Designing a nanobody against a DUF6440 protein

A binder gains by burying greasy side chains, but pays for every polar group it strips of water and leaves without a partner. This site, on a DUF6440 domain-containing protein from Bacillota, mixes both kinds of chemistry: isoleucines sit among histidines and glutamates on its strands, beside loops carrying lysines. All structures and changes in binding described here come from computer prediction, with nothing measured at the bench.

Target sequence: MFKKDSDKNKDSKKRFEEIHSENGVANGNRIIVDNETGVHYLFSWSGYSGGITPLLDKDGKPTIKPINE

Starting nanobody: QVQLQESGGGLVQAGGSLRLSCTVSGRTSSIYILGWFRQAAGKGREFVAAMYWSTGSAYHTDSVKGRFTISKDSAKNTMYLQMNSLKPEDTAVYYCAHPKDYSITTRPEDYDNWGQGTQVTVSS

Structure prediction before any mutation:
Amino acid sequence: MFKKDSDKNKDSKKRFEEIHSENGVANGNRIIVDNETGVHYLFSWSGYSGGITPLLDKDGKPTIKPINE
Amino acid sequence: QVQLQESGGGLVQAGGSLRLSCTVSGRTSSIYILGWFRQAAGKGREFVAAMYWSTGSAYHTDSVKGRFTISKDSAKNTMYLQMNSLKPEDTAVYYCAHPKDYSITTRPEDYDNWGQGTQVTVSS
Repeated sequence: MFKKDSDKNKDSKKRFEEIHSENGVANGNRIIVDNETGVHYLFSWSGYSGGITPLLDKDGKPTIKPINE
Repeated sequence: QVQLQESGGGLVQAGGSLRLSCTVSGRTSSIYILGWFRQAAGKGREFVAAMYWSTGSAYHTDSVKGRFTISKDSAKNTMYLQMNSLKPEDTAVYYCAHPKDYSITTRPEDYDNWGQGTQVTVSS
């Protein structure tokens, strides 16, 4: 195995990165970006139920960040 | 309402380094992304770099990649731009800005909150 200690906890680059969250007692919203495509998603949950959708701007288009090559 | 204030600009020789700061005040809980733009005399505002405030994950434009590094100190509500290997073409007024949306964007029209700007002058 085996990784070098100098980069501890920096080995993993998450493809799906949570960049924002809002939490109530039994509900919440999260914004997750896909770092391969730049597309943002809204995950919304209440109790045991939840759903995920692309995060759309005011024109109904997906919010997409630029990607480093 | 969020207020942005840049500092750290000045005159520096080519090849030198400078660190800019952007201090955020007001409703800081509404900050999701902060970015740096620059405007050379007679030109439009040009994207430099931006970051997600929560994670520090960043995007830098190609012309500054490897030379400039965006970072933050969350305890001080401050974003930084470390500028190394400065060139005369980096001479500009540097602005920090906050976009309306949850996505990093390189378009100045997508940013609706701007600081006053800080002058960086790189002599040859």

Numbering runs sequentially along each chain, not by an antibody scheme. At the start, the binder's Y32 in CDR1 rests on the target's H20. CDR2 reaches the target's E17, I19, H40 and the loop around P66, while CDR3 meets H20, I31, L55 and P66. Every substitution is in the binder, and each variant is compared with the baseline, the best design so far.

Y52R + D101E is predicted to be very damaging. The binder's Y52, in CDR2, lies against the target's I19, H40 and K65 and hydrogen-bonds to H40, whereas D101 in CDR3 only grazes the target. The variant cannot be placed reliably. Trading a well-seated ring for a flexible cation near a lysine is the likelier cause.

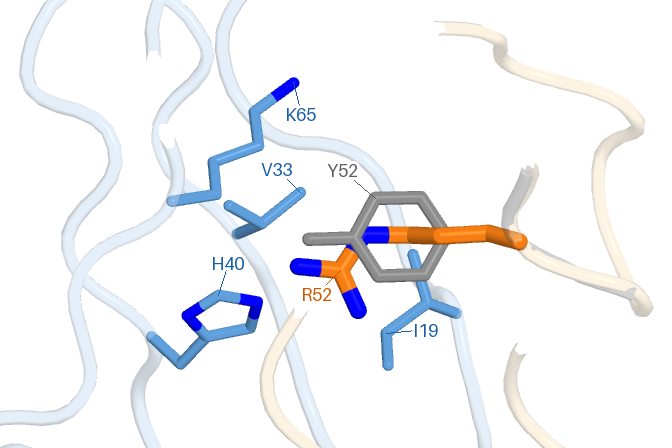
Y52R, laid onto the earlier pose, near the target's I19, H40 and K65, with the old side chain gray, the new one orange and target residues blue. These views use one predicted model apiece and draw its polar contacts as dashes; the text goes by what most predictions agree on, which may be fewer bonds.

With S54Q + Y102F, predicted affinity is much higher. In CDR2, S54 bonds to the backbone of the target's I19; the longer glutamine instead leans on H20 and hydrogen-bonds to S21, including its backbone. In CDR3, F102 keeps the tyrosine's contacts with the target's H20, I31 and L55 and adds I19, plausibly because a ring without a hydroxyl suits this greasy patch. The pose shifts, parting the binder's T55 from the target's E17 and bringing its D101 near the like-charged D57. The credit cannot be divided, and both substitutions enter the baseline.

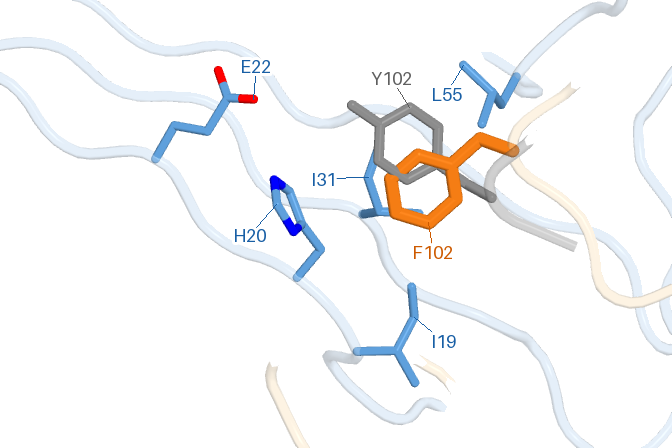
Y102F among the target's I19, H20, I31 and L55.

Y52N + Y59F is predicted to weaken binding sharply, and no dependable pose emerges. Asparagine is probably too short to replace Y52 across the target's I19, H40 and K65. Y59, also in CDR2, lies along the target's P66, I67 and N68 and loses only its hydroxyl, though that may matter too.

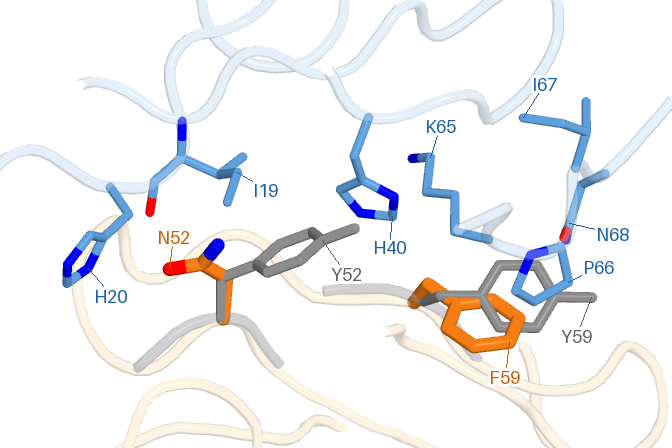
Y52N + Y59F, laid onto the earlier pose, with the target's I19, H40, K65 and P66.

Computed binding goes down with Y32S + Y59D. Serine loses the ring's contact with the target's H20. Aspartate gives up the P66 to N68 stretch for salt bridges to the target's K13 and K65, but sits near the acidic E69. CDR3 also lets go of L55 and P66. The new charge pairs and backbone hydrogen bonds apparently fail to repay the lost packing.

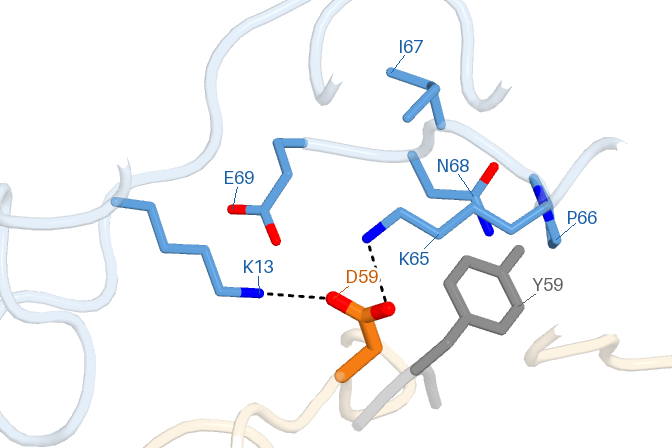
Y59D with the target's K13, K65, P66 and E69.

I33A + D101T + S103T greatly reduces predicted binding, leaving the pose uncertain. The binder's I33, in CDR1, has no consistent target contact but may support the loops. T101 removes a charge beside the target's D57, which ought to help. The binder's S103 touches the target's T63 and bonds to the I64 backbone, where an extra methyl could crowd it. The contacts do not identify a culprit.

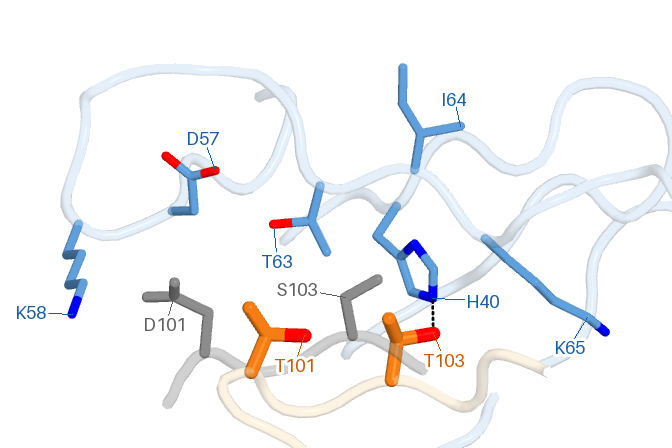
D101T + S103T near the target's D57, T63 and I64.

For Y59L + F102Y + S103T, predicted affinity is far lower, again without a trustworthy pose. The variant removes the ring beside the target's P66, returns a hydroxyl to the patch around I31 and L55, and branches the side chain next to T63. Any of these could contribute.

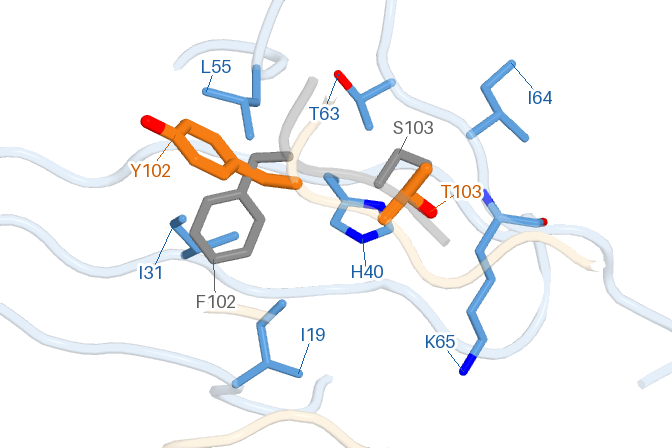
F102Y + S103T near the target's I31, L55, T63 and I64.

Y59A + I104V is predicted to be strongly damaging. Alanine only brushes the target's K65 and P66, where tyrosine covers a stretch of loop. In CDR3, V104 keeps the isoleucine's contact with P66 and adds H40, but the pose moves and the binder's F102 leaves the target's H20. Losing the ring at 59 seems the larger cost.

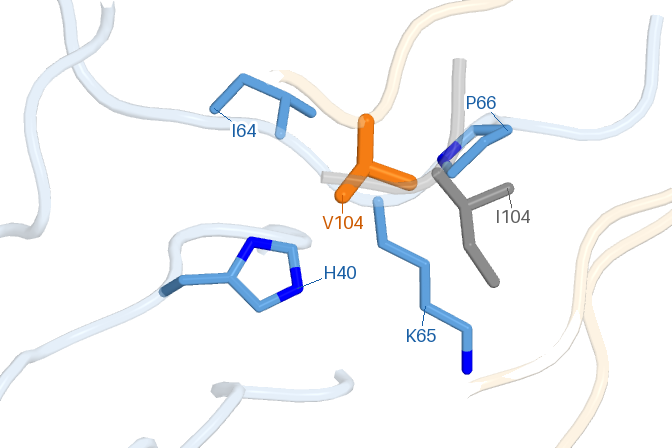
I104V beside the target's H40 and P66.

Predicted binding is reduced by S57D + D101E + T105G. The binder's S57, in CDR2, hydrogen-bonds to the target's E17, and aspartate replaces that bond with a likely repulsion. E101 still touches the target's D57, while G105 in CDR3 gives up a faint contact with P66. The acid facing E17 is the clearest suspect.

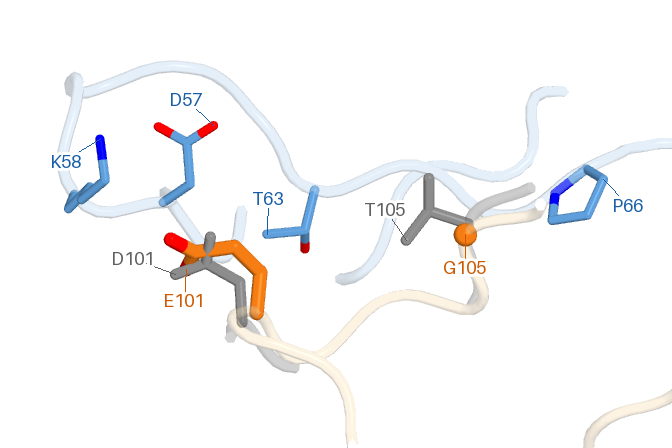
D101E + T105G with the target's D57, K58 and P66.

A58G + I104A + T106G is predicted to strengthen binding. Position 58 in CDR2, previously without a stable contact, now makes a backbone hydrogen bond to the target's K13. The binder's 104 and 106 both release P66, but A104 settles against K65 and bonds through its backbone to T63. Elsewhere, the binder's Y32 gains I31 and Y59 gains K65, while F102 loses H20 and D101 eases away from the target's D57. Smaller side chains may let the main chains approach more closely. All three are carried forward.

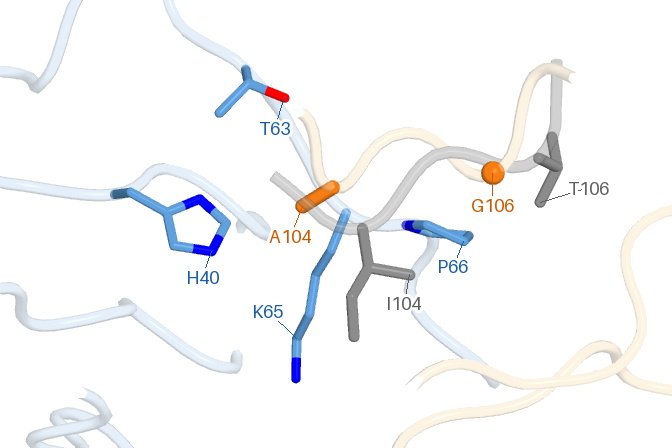
I104A + T106G near the target's T63, K65 and P66.

Computed binding drops steeply with Y52L + G58E + A104K, and the complex is not convincingly modelled. Leucine cannot make Y52's hydrogen bond to the target's H40. The other two substitutions add long, charged side chains where the binder's backbone meets K13 and T63, and the lysine may also be repelled by the target's K65.

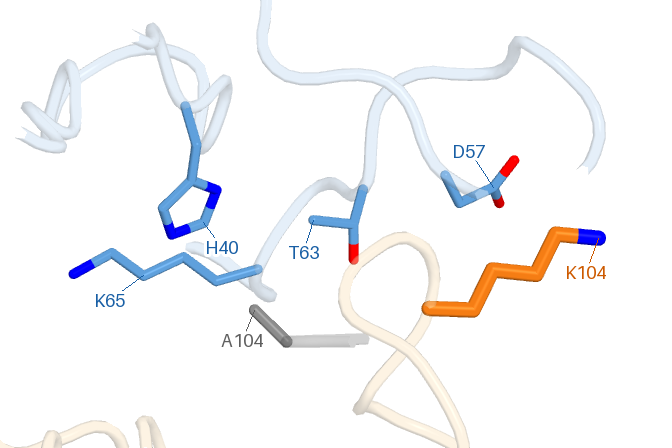
A104K, laid onto the earlier pose, near the target's H40, T63 and K65.

Q54S + G58A + F102Y, which restores three starting residues, gives much lower predicted affinity. Serine loses the target's H20 and S21 and scarcely reaches I19, and alanine loses the bond to K13. F102 by now spans the target's I19, I31, H40, L55 and T63, whereas tyrosine meets only H20 and I31. This supports the earlier substitutions as a group without separating them.

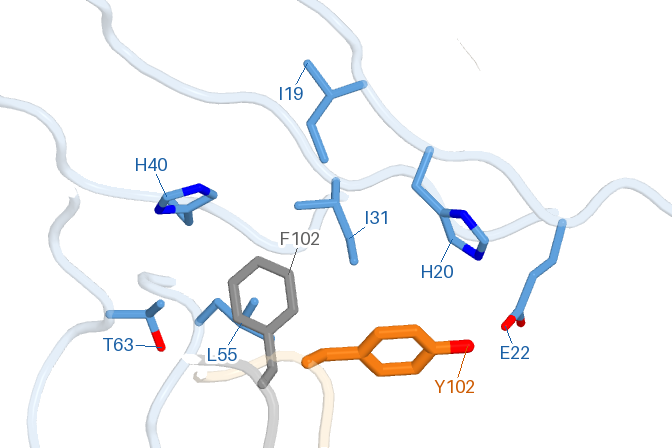
F102Y with the target's I19, H20, I31, H40, L55 and T63.

Y52H + S57R is predicted to weaken binding severely, with no reliable pose. Histidine offers a smaller, more polar ring to the target's I19 and H40. Arginine might in principle pair with E17, but it displaces a compact serine that now bonds to both that residue and the target's K13.

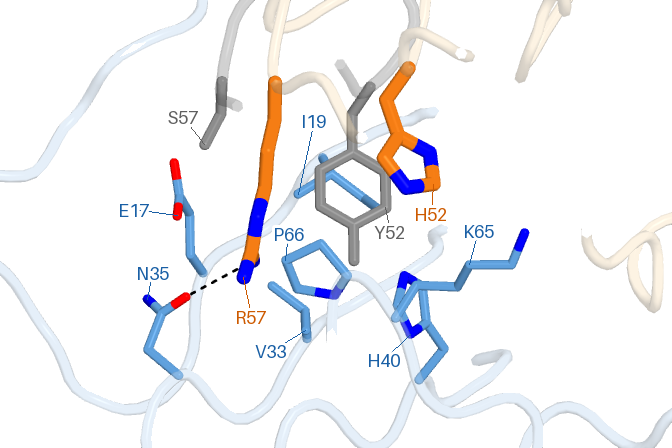
Y52H + S57R near the target's E17, I19 and H40.

With Y52A + T105Y, predicted binding is greatly reduced and the placement is unresolved. Alanine strips away the ring against the target's I19 and H40. A new tyrosine at 105, where threonine just skims the target's T63, I64 and P66, evidently does not compensate and may itself intrude.

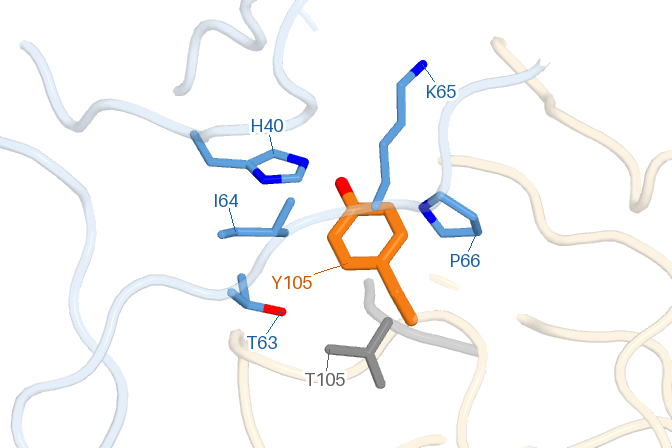
T105Y, laid onto the earlier pose, beside the target's T63, I64 and P66.

Computed binding goes far down for Y32Q + G58W + A104K. Glutamine keeps little of the tyrosine's contact with the target's H20 and I31. Tryptophan hardly reaches K13, and lysine merely grazes the target's D57 and T63. Both backbone hydrogen bonds at these positions disappear, suggesting that added bulk spoils the close approach.

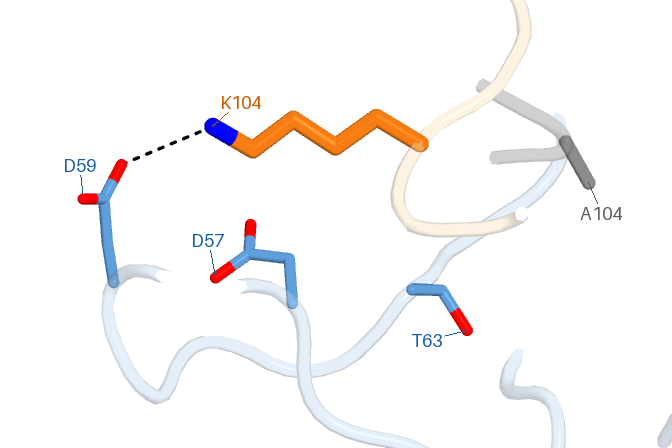
A104K, with the old binder laid onto the new pose, near the target's D57, D59 and T63.

Y52F + A104Y is predicted to be highly damaging, and the model finds no credible pose. Phenylalanine keeps the ring but cannot hydrogen-bond to the target's H40. Because tyrosine at 104 may also crowd the target's T63 and K65, this does not prove that the hydroxyl at 52 is essential.

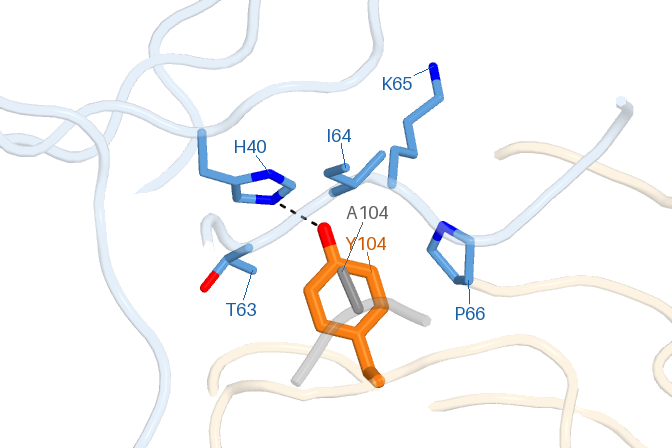
A104Y among the target's H40, T63, K65 and P66.

Predicted binding is improved by Y32I + D101F. Isoleucine retains the contacts with the target's H20 and I31, so an aromatic ring seems unnecessary there. F101 rests against the target's K58, probably along its hydrocarbon stem, replacing an acid that only skirts K58 and D57. The binder's Q54 gains a hydrogen bond to H20, while F102 loses I19. The pair joins the baseline, with neither tested alone.

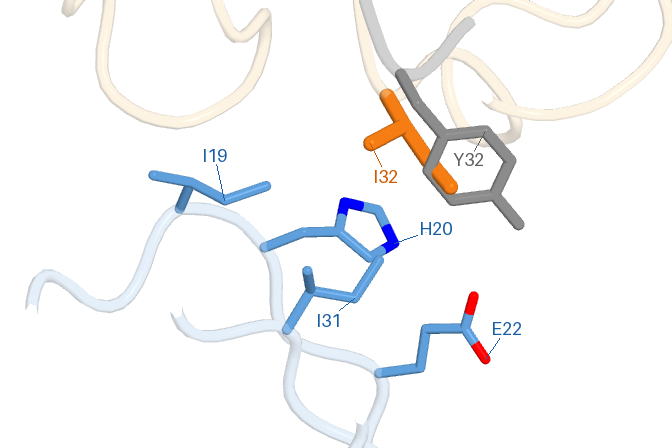
Y32I beside the target's H20 and I31.

Y52L + T55M makes predicted affinity much lower and leaves the pose in doubt. Both CDR2 residues lie against the target's I19. Leucine forfeits the bond to H40, and methionine may be too long for the threonine's place.

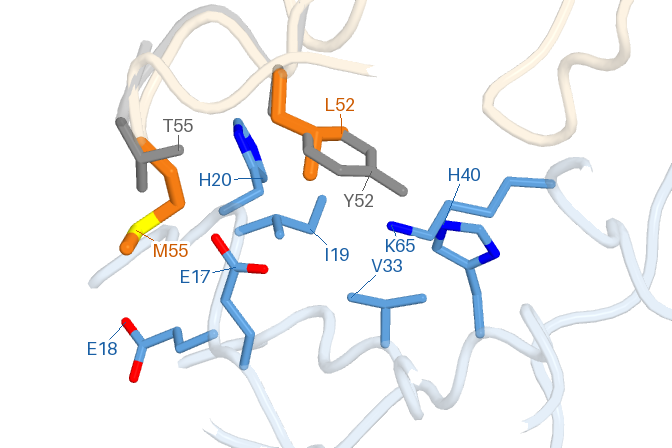
Y52L + T55M, laid onto the earlier pose, near the target's I19, H20 and H40.

The best design overall carries Y32I + S54Q + A58G + D101F + Y102F + I104A + T106G. Its predicted binding is far better than the starting nanobody's, and its interface is modelled with confidence.

Final nanobody: QVQLQESGGGLVQAGGSLRLSCTVSGRTSSIIILGWFRQAAGKGREFVAAMYWQTGSGYHTDSVKGRFTISKDSAKNTMYLQMNSLKPEDTAVYYCAHPKFFSATGRPEDYDNWGQGTQVTVSS

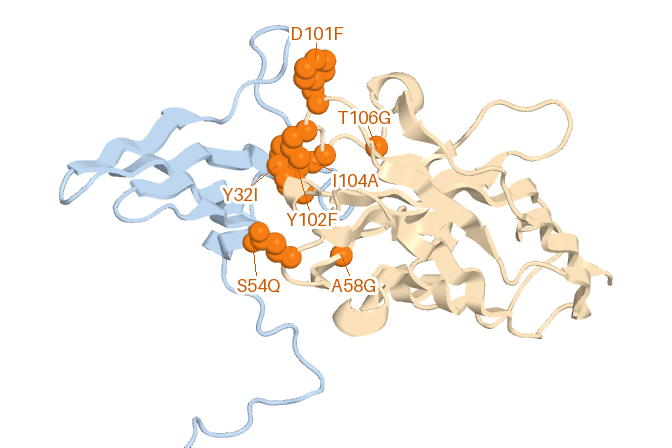
The final complex, with the target pale blue, the binder pale orange and side chains that differ from the start as orange spheres.

The predictions favor a tyrosine at binder position 52, covering the target's I19 and hydrogen-bonding to H40. Every variant replacing it loses a reliable pose, although each carries other substitutions too. They also favor tyrosine at 59 against the target's K65 and P66, phenylalanine at 102 against H40, L55 and T63, a hydrophobic residue at 32 over H20 and I31, and phenylalanine at 101 beside K58. The preferred polar partners are neutral: glutamine at 54 for the target's H20 and S21, and serine at 57 for E17. Small residues are favored at binder positions 58, 104 and 106, with the backbone of 104 reaching the target's T63. The changes to avoid, as far as these combined substitutions show, are bulk at 58 or 104, an acid facing the target's E17, a polar residue at 32, and giving up the ring at 59, even for salt bridges.